Interviewer: The target is a Bacteroidota protein with a polymerase/histidinol phosphatase N-terminal domain. Its site is mostly loops, with a few helix and strand residues. The binder is a nanobody, numbered sequentially rather than by an antibody scheme.

Target: MNYSKNKEDGLTIFRADLHVHTCLSPCGSLDMSPVRIIEEARQKHIDILGITDHNSTRQCKEIMDLGHKAGIAVWGGAEINTREEVHCLALFDDLKALDAFQQWLDRWLPVVKNKPDYFGHQVWVDEKENILGVEDRLLIVALDRSMEQTYEEVHRLGGVFIPAHINRKSNSLISQLGFVATDIKADALEISPETKKEVIKQMRWAEIKPVIAGSDAHYPEQLGTGITLLKMNNSSLNEFKKALNGVRGRTVLAIIDI

Starting binder: QVQLQESGGGLVQAGSSLRLACAATGSTDNLLKMGWYRQAPGKQRGMVAIIFYDGNTSYADSVKGRFTISRDNAKNTVYLQMNSLKPEDTATYYCHAVDFTRTEGGFEIFSYWGQGTQVTVSS

Predicted structure:
């Protein structure tokens, strides 16, 4: 395999971990700071990160800034908990879209107060780990917006919408809704990285939408345990959309369980 | 471990009311929320109503104004008051609970389902 071929052959192979939590998520390790995430991604040869804290994009900018300096593409977003309690990834690579999506999240996140001593701290930090802000509303609760309403807003803002770990026992498309509809409004389906390939084939999920994997990392050592190999012209979100639609040789090549 | 027991389903005529109950037993100290989902034959399971640990609630659009979820914390029981029932409310109603449990390495979130209770609304 010539995965490292230059652009003279047309396309490059990118290693992506598109499902990463930070110290902002209450279930995430406080060690998942912007600097630590970028250091871990460099050590694991990750080309593209998706930063997807529960119901918030607030940590994304600091990691995007550090990623640009380190030569790592960072797509900012969130792991949304929809009204149906299905986790879904939203990804953007534009700060204006991210800010607009954060305003939408702020509008629809219920006023359920966090209890930091019980659920965990919800802080976002700068590159020196100074606290930039605190989210006082519990981030893991369901938004007052359906999965379809969320898809429509993500698409209105030019993002990519992916139901997360669709086969997990909780907060998944299958656990909450029973099955994957053939007309599902989604750009891809994320599966848990340990899911066996024969299960994916038996369930025929790839016949409905492209299948990706992400680590769902909450601790530094988990980063890179779910890798999607993407064949694309560059590391932009627009190229990812083309890969999900098979445009001119762009594609999801493989998912890797490390 | 959390066990959920639904009660209160039945056959009623359109326009009638029913009250469902869901009692939670076992390790109930860490319930983040409880709620109701329903599933009609051939359809995906859908959220009906949720009540969070702090008393805030959320409802599906199709039941707003007709259904009310409430909680008795002393009994770890949630109720669904269903008024102005319609034939399209016919479904198996499942109690759902989410547990937030501390571990040495962080937190685990567990989801529990009841066995379901049938609600049938005749026209």
């Amino acid at each position: 395999m010539n995965y490292s071929k230059n652009k003279e052959d047309g396309l490059t192979i990118f290693r992506a971990d598109l499902h990463v939590h930070t110290c902002l998520s209450p279930c995430g390790s406080l060690d998942m700071s912007p600097v630590r995430i970028i250091e871990e991604a460099r050590q694991k040869h990750i080309d593209i990160l998706g930063i997807t804290d529960h119901n918030s994009t607030r940590q994304c900018k600091e990691i995007m800034d550090l990623g640009h300096k380190a030569g790592i593409a960072v797509w900012g977003g969130a792991e949304i908990n929809t009204r149906e309690e299905v986790h879904c990834l939203a990804l953007f690579d534009d700060l204006k879209a991210l800010d607009a999506f954060q305003q939408w999240l702020d509008r629809w996140l219920p006023v359920v107060k966090n209890k930091p001593d019980y659920f965990g701290h919800q802080v976002w930090v700068d590159e020196k780990e100074n606290i930039l802000g605190v989210e006082d509303r519990l981030l893991i609760v369901a938004l007052d917006r359906s999965m379809e309403q969320t898809y429509e807003e993500v698409h209105r803002l030019g993002g990519v919408f992916i139901p997360a770990h669709i086969n997990r026992k909780s907060n998944s498309l299958i656990s909450q809704l029973g099955f994957v509809a053939t007309d599902i409004k989604a750009d891809a389906l994320e599966i848990s990285p340990e899911t066996k390939k024969e299960v994916i084939k038996q369930m025929r999920w790839a016949e409905i939408k492209p299948v990706i994997a992400g680590s769902d990392a909450h601790y530094p050592e988990q980063l890179g345990t779910g890798i999607t190999l993407l064949k694309m012209n560059n590391s932009s979100l627009n190229e990812f959309k083309k890969a999900l639609n098979g445009v001119r040789g762009r594609t999801v090549l493989a998912i890797i369980d490390i | 471990q959390v066990q959920l027991q639904e009660s209160g389903g039945g056959l009623v005529q359109a326009g009638s009311s029913l009250r469902l109950a869901c009692a939670a037993t076992g390790s109930t100290d860490n319930l983040l929320k409880m709620g109701w989902y329903r599933q009609a034959p051939g359809k995906q399971r859908g959220m009906v109503a949720i009540i969070f640990y702090d008393g805030n609630t959320s409802y599906a659009d199709s039941v707003k104004g007709r259904f009310t979820i409430s909680r008795d914390n002393a009994k770890n029981t949630v109720y669904l008051q269903m008024n102005s029932l319609k034939p399209e409310d016919t479904a198996t109603y499942y109690c759902h609970a989410v547990d937030f449990t501390r571990t040495e390495g962080g937190f685990e979130i567990f989801s529990y389902w009841g066995q379901g209770t049938q609600v049938t609304v005749s026209s």

How do they meet?

Designer: Every structure and change in binding here is computed, not measured. The binder's CDR1 and CDR3 meet the target's Y118, F119 and I140, its CDR2 lies against target V112, and its K33 forms a salt bridge with target E85.

Interviewer: With Y to V at position 59 and G to N at 105, does the first candidate hold on as well as the starting baseline?

Designer: Yes, about as well, in prediction. In CDR2, position 59 loses a faint contact with target R83. In CDR3, N105 only grazes target Y219, where glycine made a backbone hydrogen bond. Neither contact seems essential, and the baseline stays.

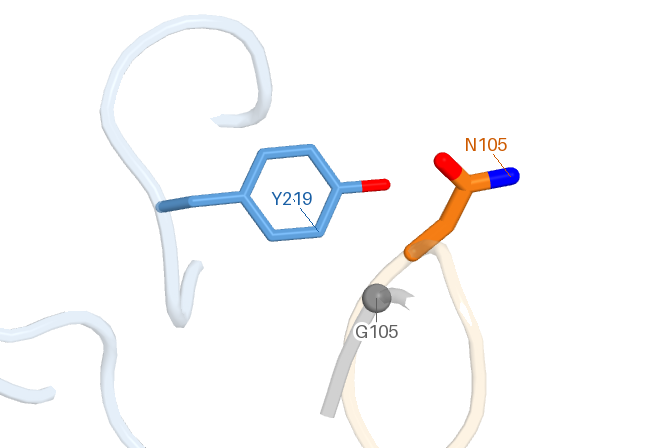
G to N at 105 near target Y219, with the old side chain gray, the new one orange and target residues blue. Here and below, any dashes link polar atoms that lie close in one sampled model; some don't hold up in repeat predictions, and the text doesn't count them.

Interviewer: What do Y to H at position 53 and N to G at 56 do?

Designer: They impair predicted binding. Both CDR2 residues hydrogen-bonded to the target's backbone, and Y53 also rested against target V112, K115 and F119. Smaller replacements may lose that grip, but the candidate cannot be placed reliably.

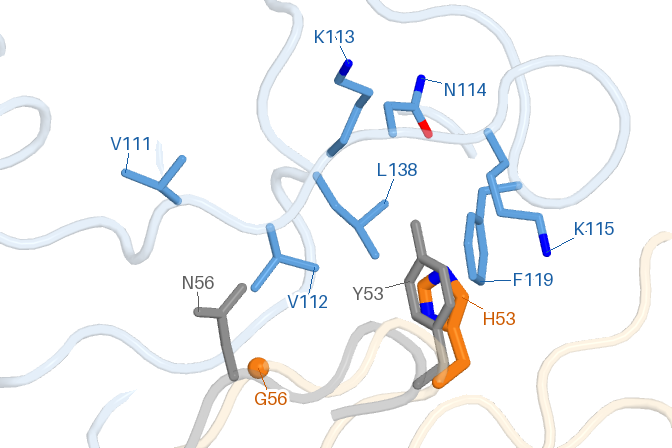
Y to H at 53 and N to G at 56 beside target V111 to K115 and F119.

Interviewer: Would it bind better or worse after L to Y at position 32 and N to F at 56?

Designer: Worse, apparently, with no dependable model of the complex. L32 in CDR1 nestled against target F119 and I140, where tyrosine may be too bulky. Phenylalanine also lacks the amide with which N56 can bond to target V111.

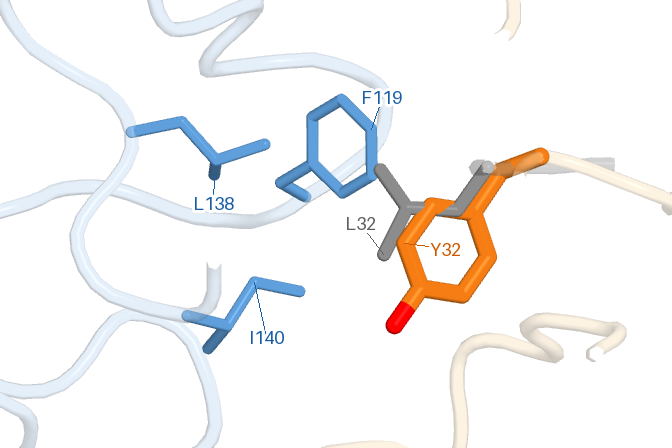
L to Y at 32 near target F119, L138 and I140.

Interviewer: Is the target bound less tightly after D to I at position 29, L to F at 32, Y to V at 53 and V to L at 98?

Designer: Yes, less tightly, as modelled. The binder's D29 had no stable contact and V98 only brushed target E85, so I suspect the changes at 32 and 53, both beside target F119. The new arrangement is too uncertain to tell.

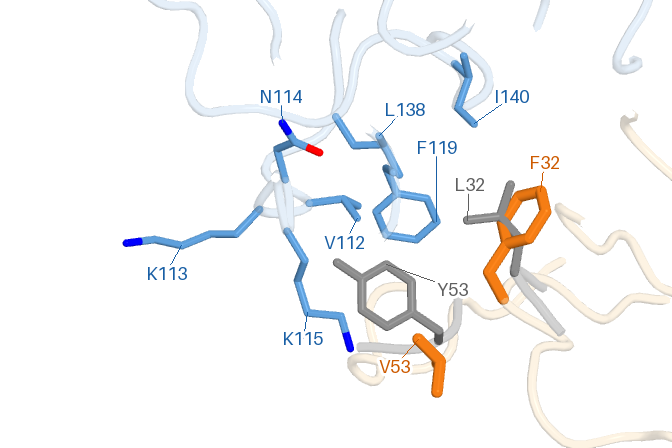
Y to V at 53 and L to F at 32, laid onto the earlier design's pose, near target V112, K115, F119 and I140.

Interviewer: Should R to K at position 102 with G to S at 106 bind worse than the baseline?

Designer: No, the prediction is about the same, so the baseline stands. In CDR3, R102 hydrogen-bonded to the backbone of target D117 and Y118, and G106 to target Y219. Their replacements hardly reach those partners, suggesting these bonds are dispensable.

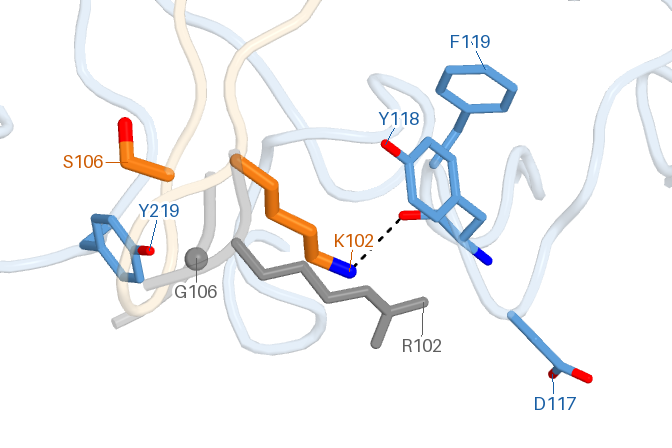
R to K at 102 and G to S at 106 near target D117, Y118 and Y219.

Interviewer: Does it hold on as well with N to R at position 30 and Y to F at 59?

Designer: Yes, about equally in the model, and neither mutation is kept. N30 in CDR1 leaned on and hydrogen-bonded to target Y118, which arginine merely skims. Position 59 remains at the fringe, near target R83.

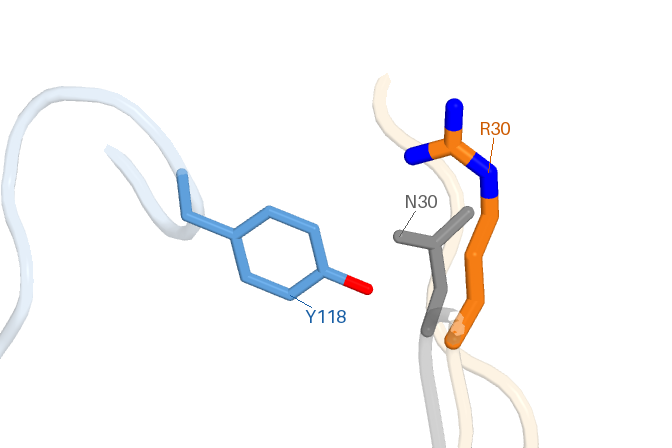
N to R at 30 beside target Y118.

Interviewer: Explain the effect of Y to F at position 53, D to E at 54, Y to W at 59 and F to L at 100.

Designer: They greatly impair predicted binding, leaving no trustworthy placement. F100 in CDR3 sat among target Y118, F119 and I140, and leucine may fill that space poorly. But Y53 also loses its hydroxyl, and D54, beside target V112, is lengthened.

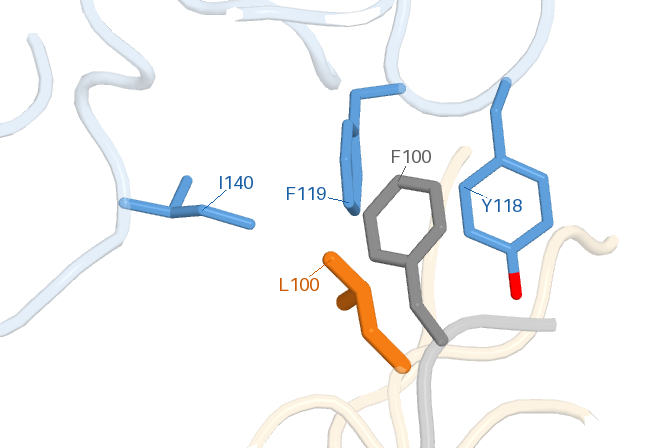
F to L at 100 among target Y118, F119 and I140.

Interviewer: Better or worse after D to S at position 54, S to D at 58, F to W at 100 and G to E at 105?

Designer: Much worse, by prediction. Tryptophan may be too large for the hydrophobic space F100 occupied, and new acidic side chains at 58 and 105 could also hurt. Without a credible complex, the cause stays open.

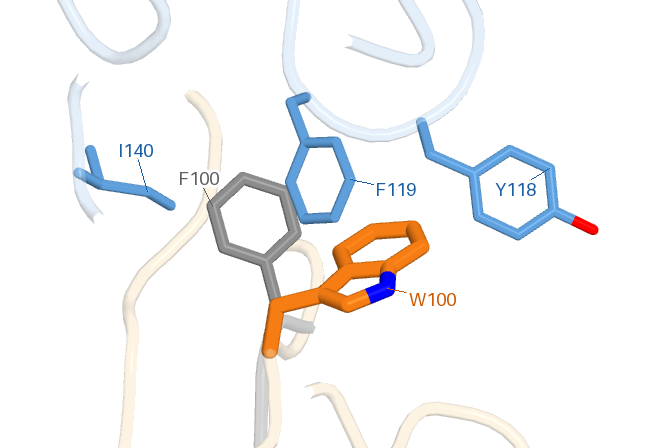
F to W at 100 among target Y118, F119 and I140.

Interviewer: Does binding loosen after Y to T at position 53, D to F at 54, F to L at 100 and R to I at 102?

Designer: Yes, it is expected to. The rings of Y53 and F100 both touched target F119, and losing them together plausibly weakens that cluster, though the new contacts cannot be resolved.

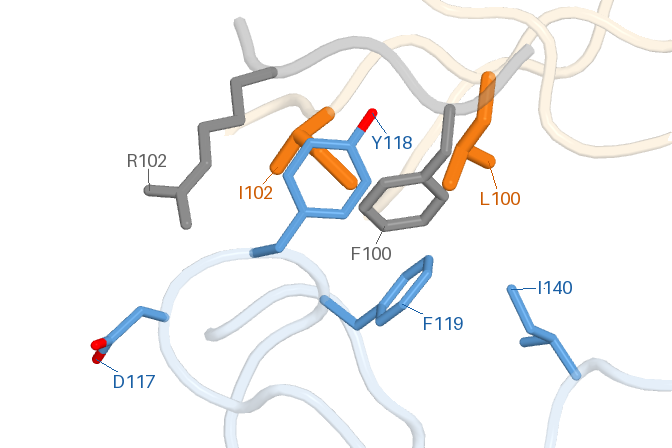
F to L at 100 and R to I at 102 near target D117, Y118, F119 and I140.

Interviewer: Should we expect weaker binding from N to L at position 30, K to R at 33, F to G at 100 and G to Y at 105?

Designer: Yes, weaker than the baseline in prediction, with no settled placement. Glycine removes the whole F100 side chain, a likely cost. Arginine keeps K33's charge but may meet target E85 differently.

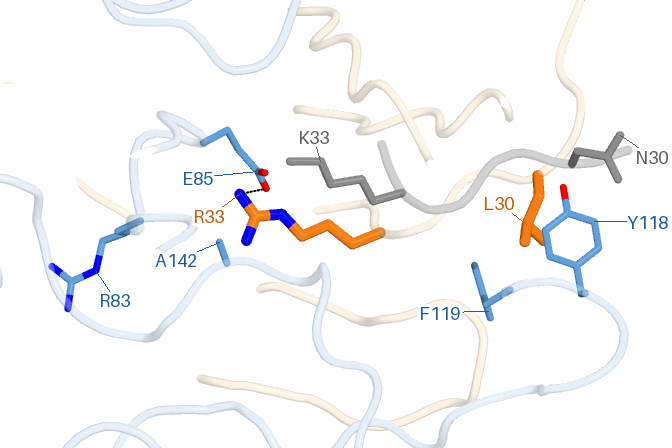
K to R at 33 and N to L at 30 near target E85, Y118 and F119.

Interviewer: Does it hold on as well with L to I at position 32 and F to Y at 107?

Designer: Yes, and even better, as predicted, so this becomes the baseline. I32 touches target F119 but no longer I140, while Y107 in CDR3 stays against target C27. The binder's N30 also stops leaning on target Y118. These contacts don't explain the gain.

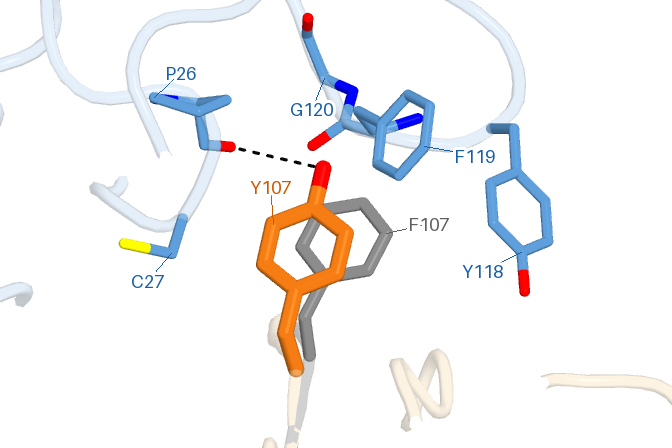
F to Y at 107 near target P26, C27, Y118 and F119.

Interviewer: What comes of I to F at position 50, Y to R at 59, G to L at 106 and Y to L at 107?

Designer: Predicted binding suffers. L106 gains contact with target Y219 and L107 adds target F119, while 50 and 59 contribute little. Elsewhere, binder N30 regains target Y118, but F100 loses it and D54 leaves target V112. Those losses may outweigh the additions.

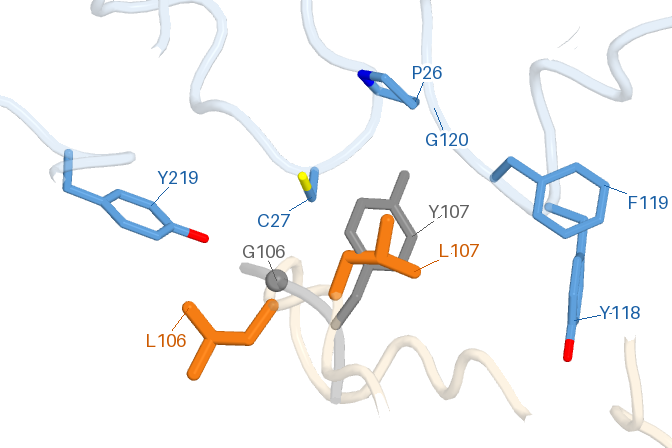
Y to L at 107 and G to L at 106 near target C27, F119 and Y219.

Interviewer: Would Y to Q at position 53 with F to V at 100 be better or worse?

Designer: Far worse, the model suggests, and it finds no convincing arrangement. Both aromatic contacts with target F119 are replaced, one by a polar chain and one by a short branch. That implies at least one ring matters greatly.

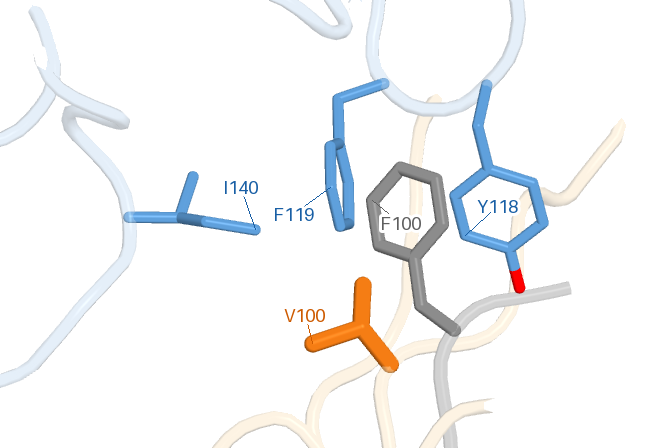
F to V at 100 among target Y118, F119 and I140.

Interviewer: Is the target held less tightly after I to L at position 32 and G to Y at 106?

Designer: Yes, less tightly in prediction. The restored leucine touches target F119 just as isoleucine did, and Y106 loses glycine's faint contact with target Y219. This fits a preference for I32, but the bulk at 106 could equally be responsible.

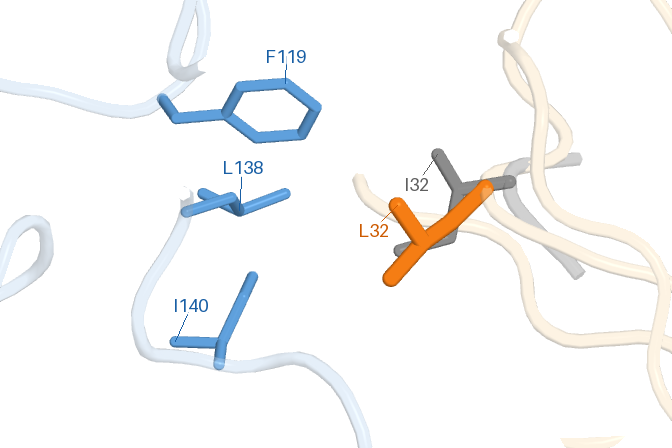
I to L at 32 near target F119, L138 and I140.

Interviewer: Should F to V at position 52 with S to D at 111 bind worse than the baseline?

Designer: Yes, it is computed to be worse. F52 in CDR2 spanned target V112 and V141, whereas valine reaches only V112. Binder D111 sits closer against target S170 than serine did, but that seems not to compensate.

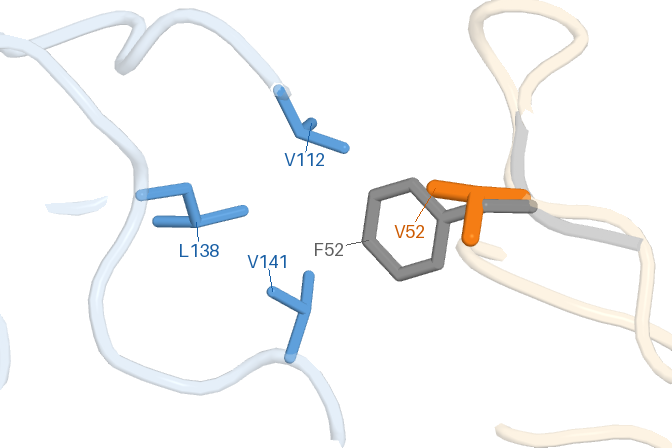
F to V at 52 near target V112, L138 and V141.

Interviewer: Does it hold on as well with N to F at position 30, F to Y at 52, Y to F at 107 and I to T at 109?

Designer: Yes, and far better, by prediction, making this the baseline. F30 trades a hydrogen bond to target Y118 for contact with K115, Y118 and F119. Y52 adds target P110, and F107 adds target H54 and I140. I109's backbone bonded to target S170, while T109 bonds to N171 through both backbone and hydroxyl.

The binder also shifts, bringing its V98 against target E85 and its F110 against target S170, while some framework contacts go. Broader ring contact and the new bonding plausibly help, but no mutation is isolated.

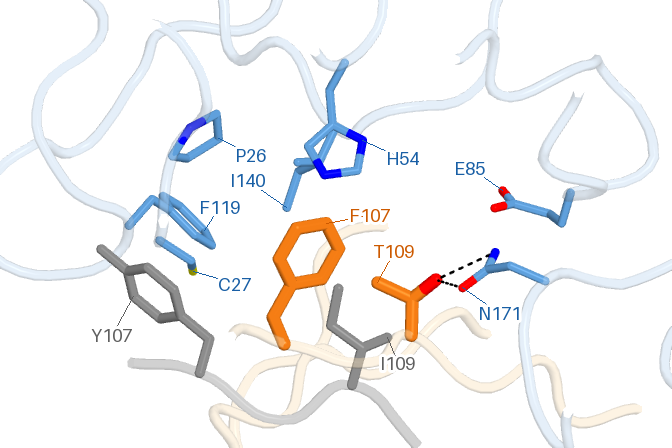
Y to F at 107 and I to T at 109 near target C27, H54, I140 and N171.

Interviewer: Which design is best overall?

Designer: That one, carrying F30, I32, Y52 and T109, with its original F107 restored. It is predicted to bind far better than the start, though its interface is modelled with only moderate confidence.

Final binder: QVQLQESGGGLVQAGSSLRLACAATGSTDFLIKMGWYRQAPGKQRGMVAIIYYDGNTSYADSVKGRFTISRDNAKNTVYLQMNSLKPEDTATYYCHAVDFTRTEGGFETFSYWGQGTQVTVSS

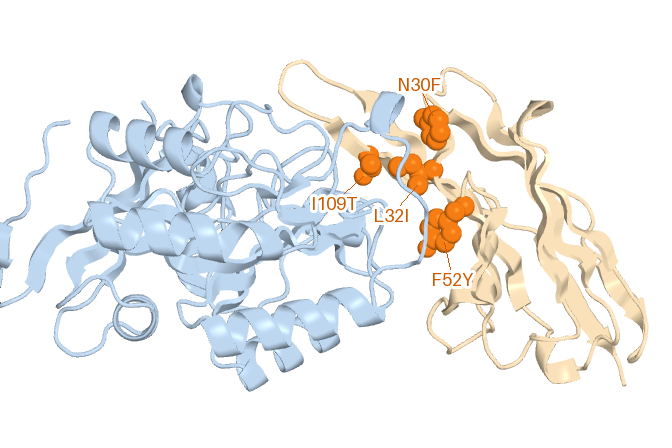
The final complex, with the target pale blue, the binder pale orange and side chains that differ from the start as orange spheres.

Interviewer: What does this target want from a binder?

Designer: The predictions favor hydrophobic cover around target Y118, F119 and I140, with rings at binder positions 30, 53, 100 and 107 and a branched aliphatic residue at 32. They favor an aromatic at 52 over target V112 and V141. Polar partners complete the interface, with binder K33 meeting target E85, T109 meeting N171, and D54 and N56 bonding to the target's backbone.

Positions 59, 102 and 105 look more tolerant. Avoid replacing Y53 or F100, shrinking 52, or putting bulk at 32 or 106. Each such candidate has weaker predicted binding, though always with other mutations alongside.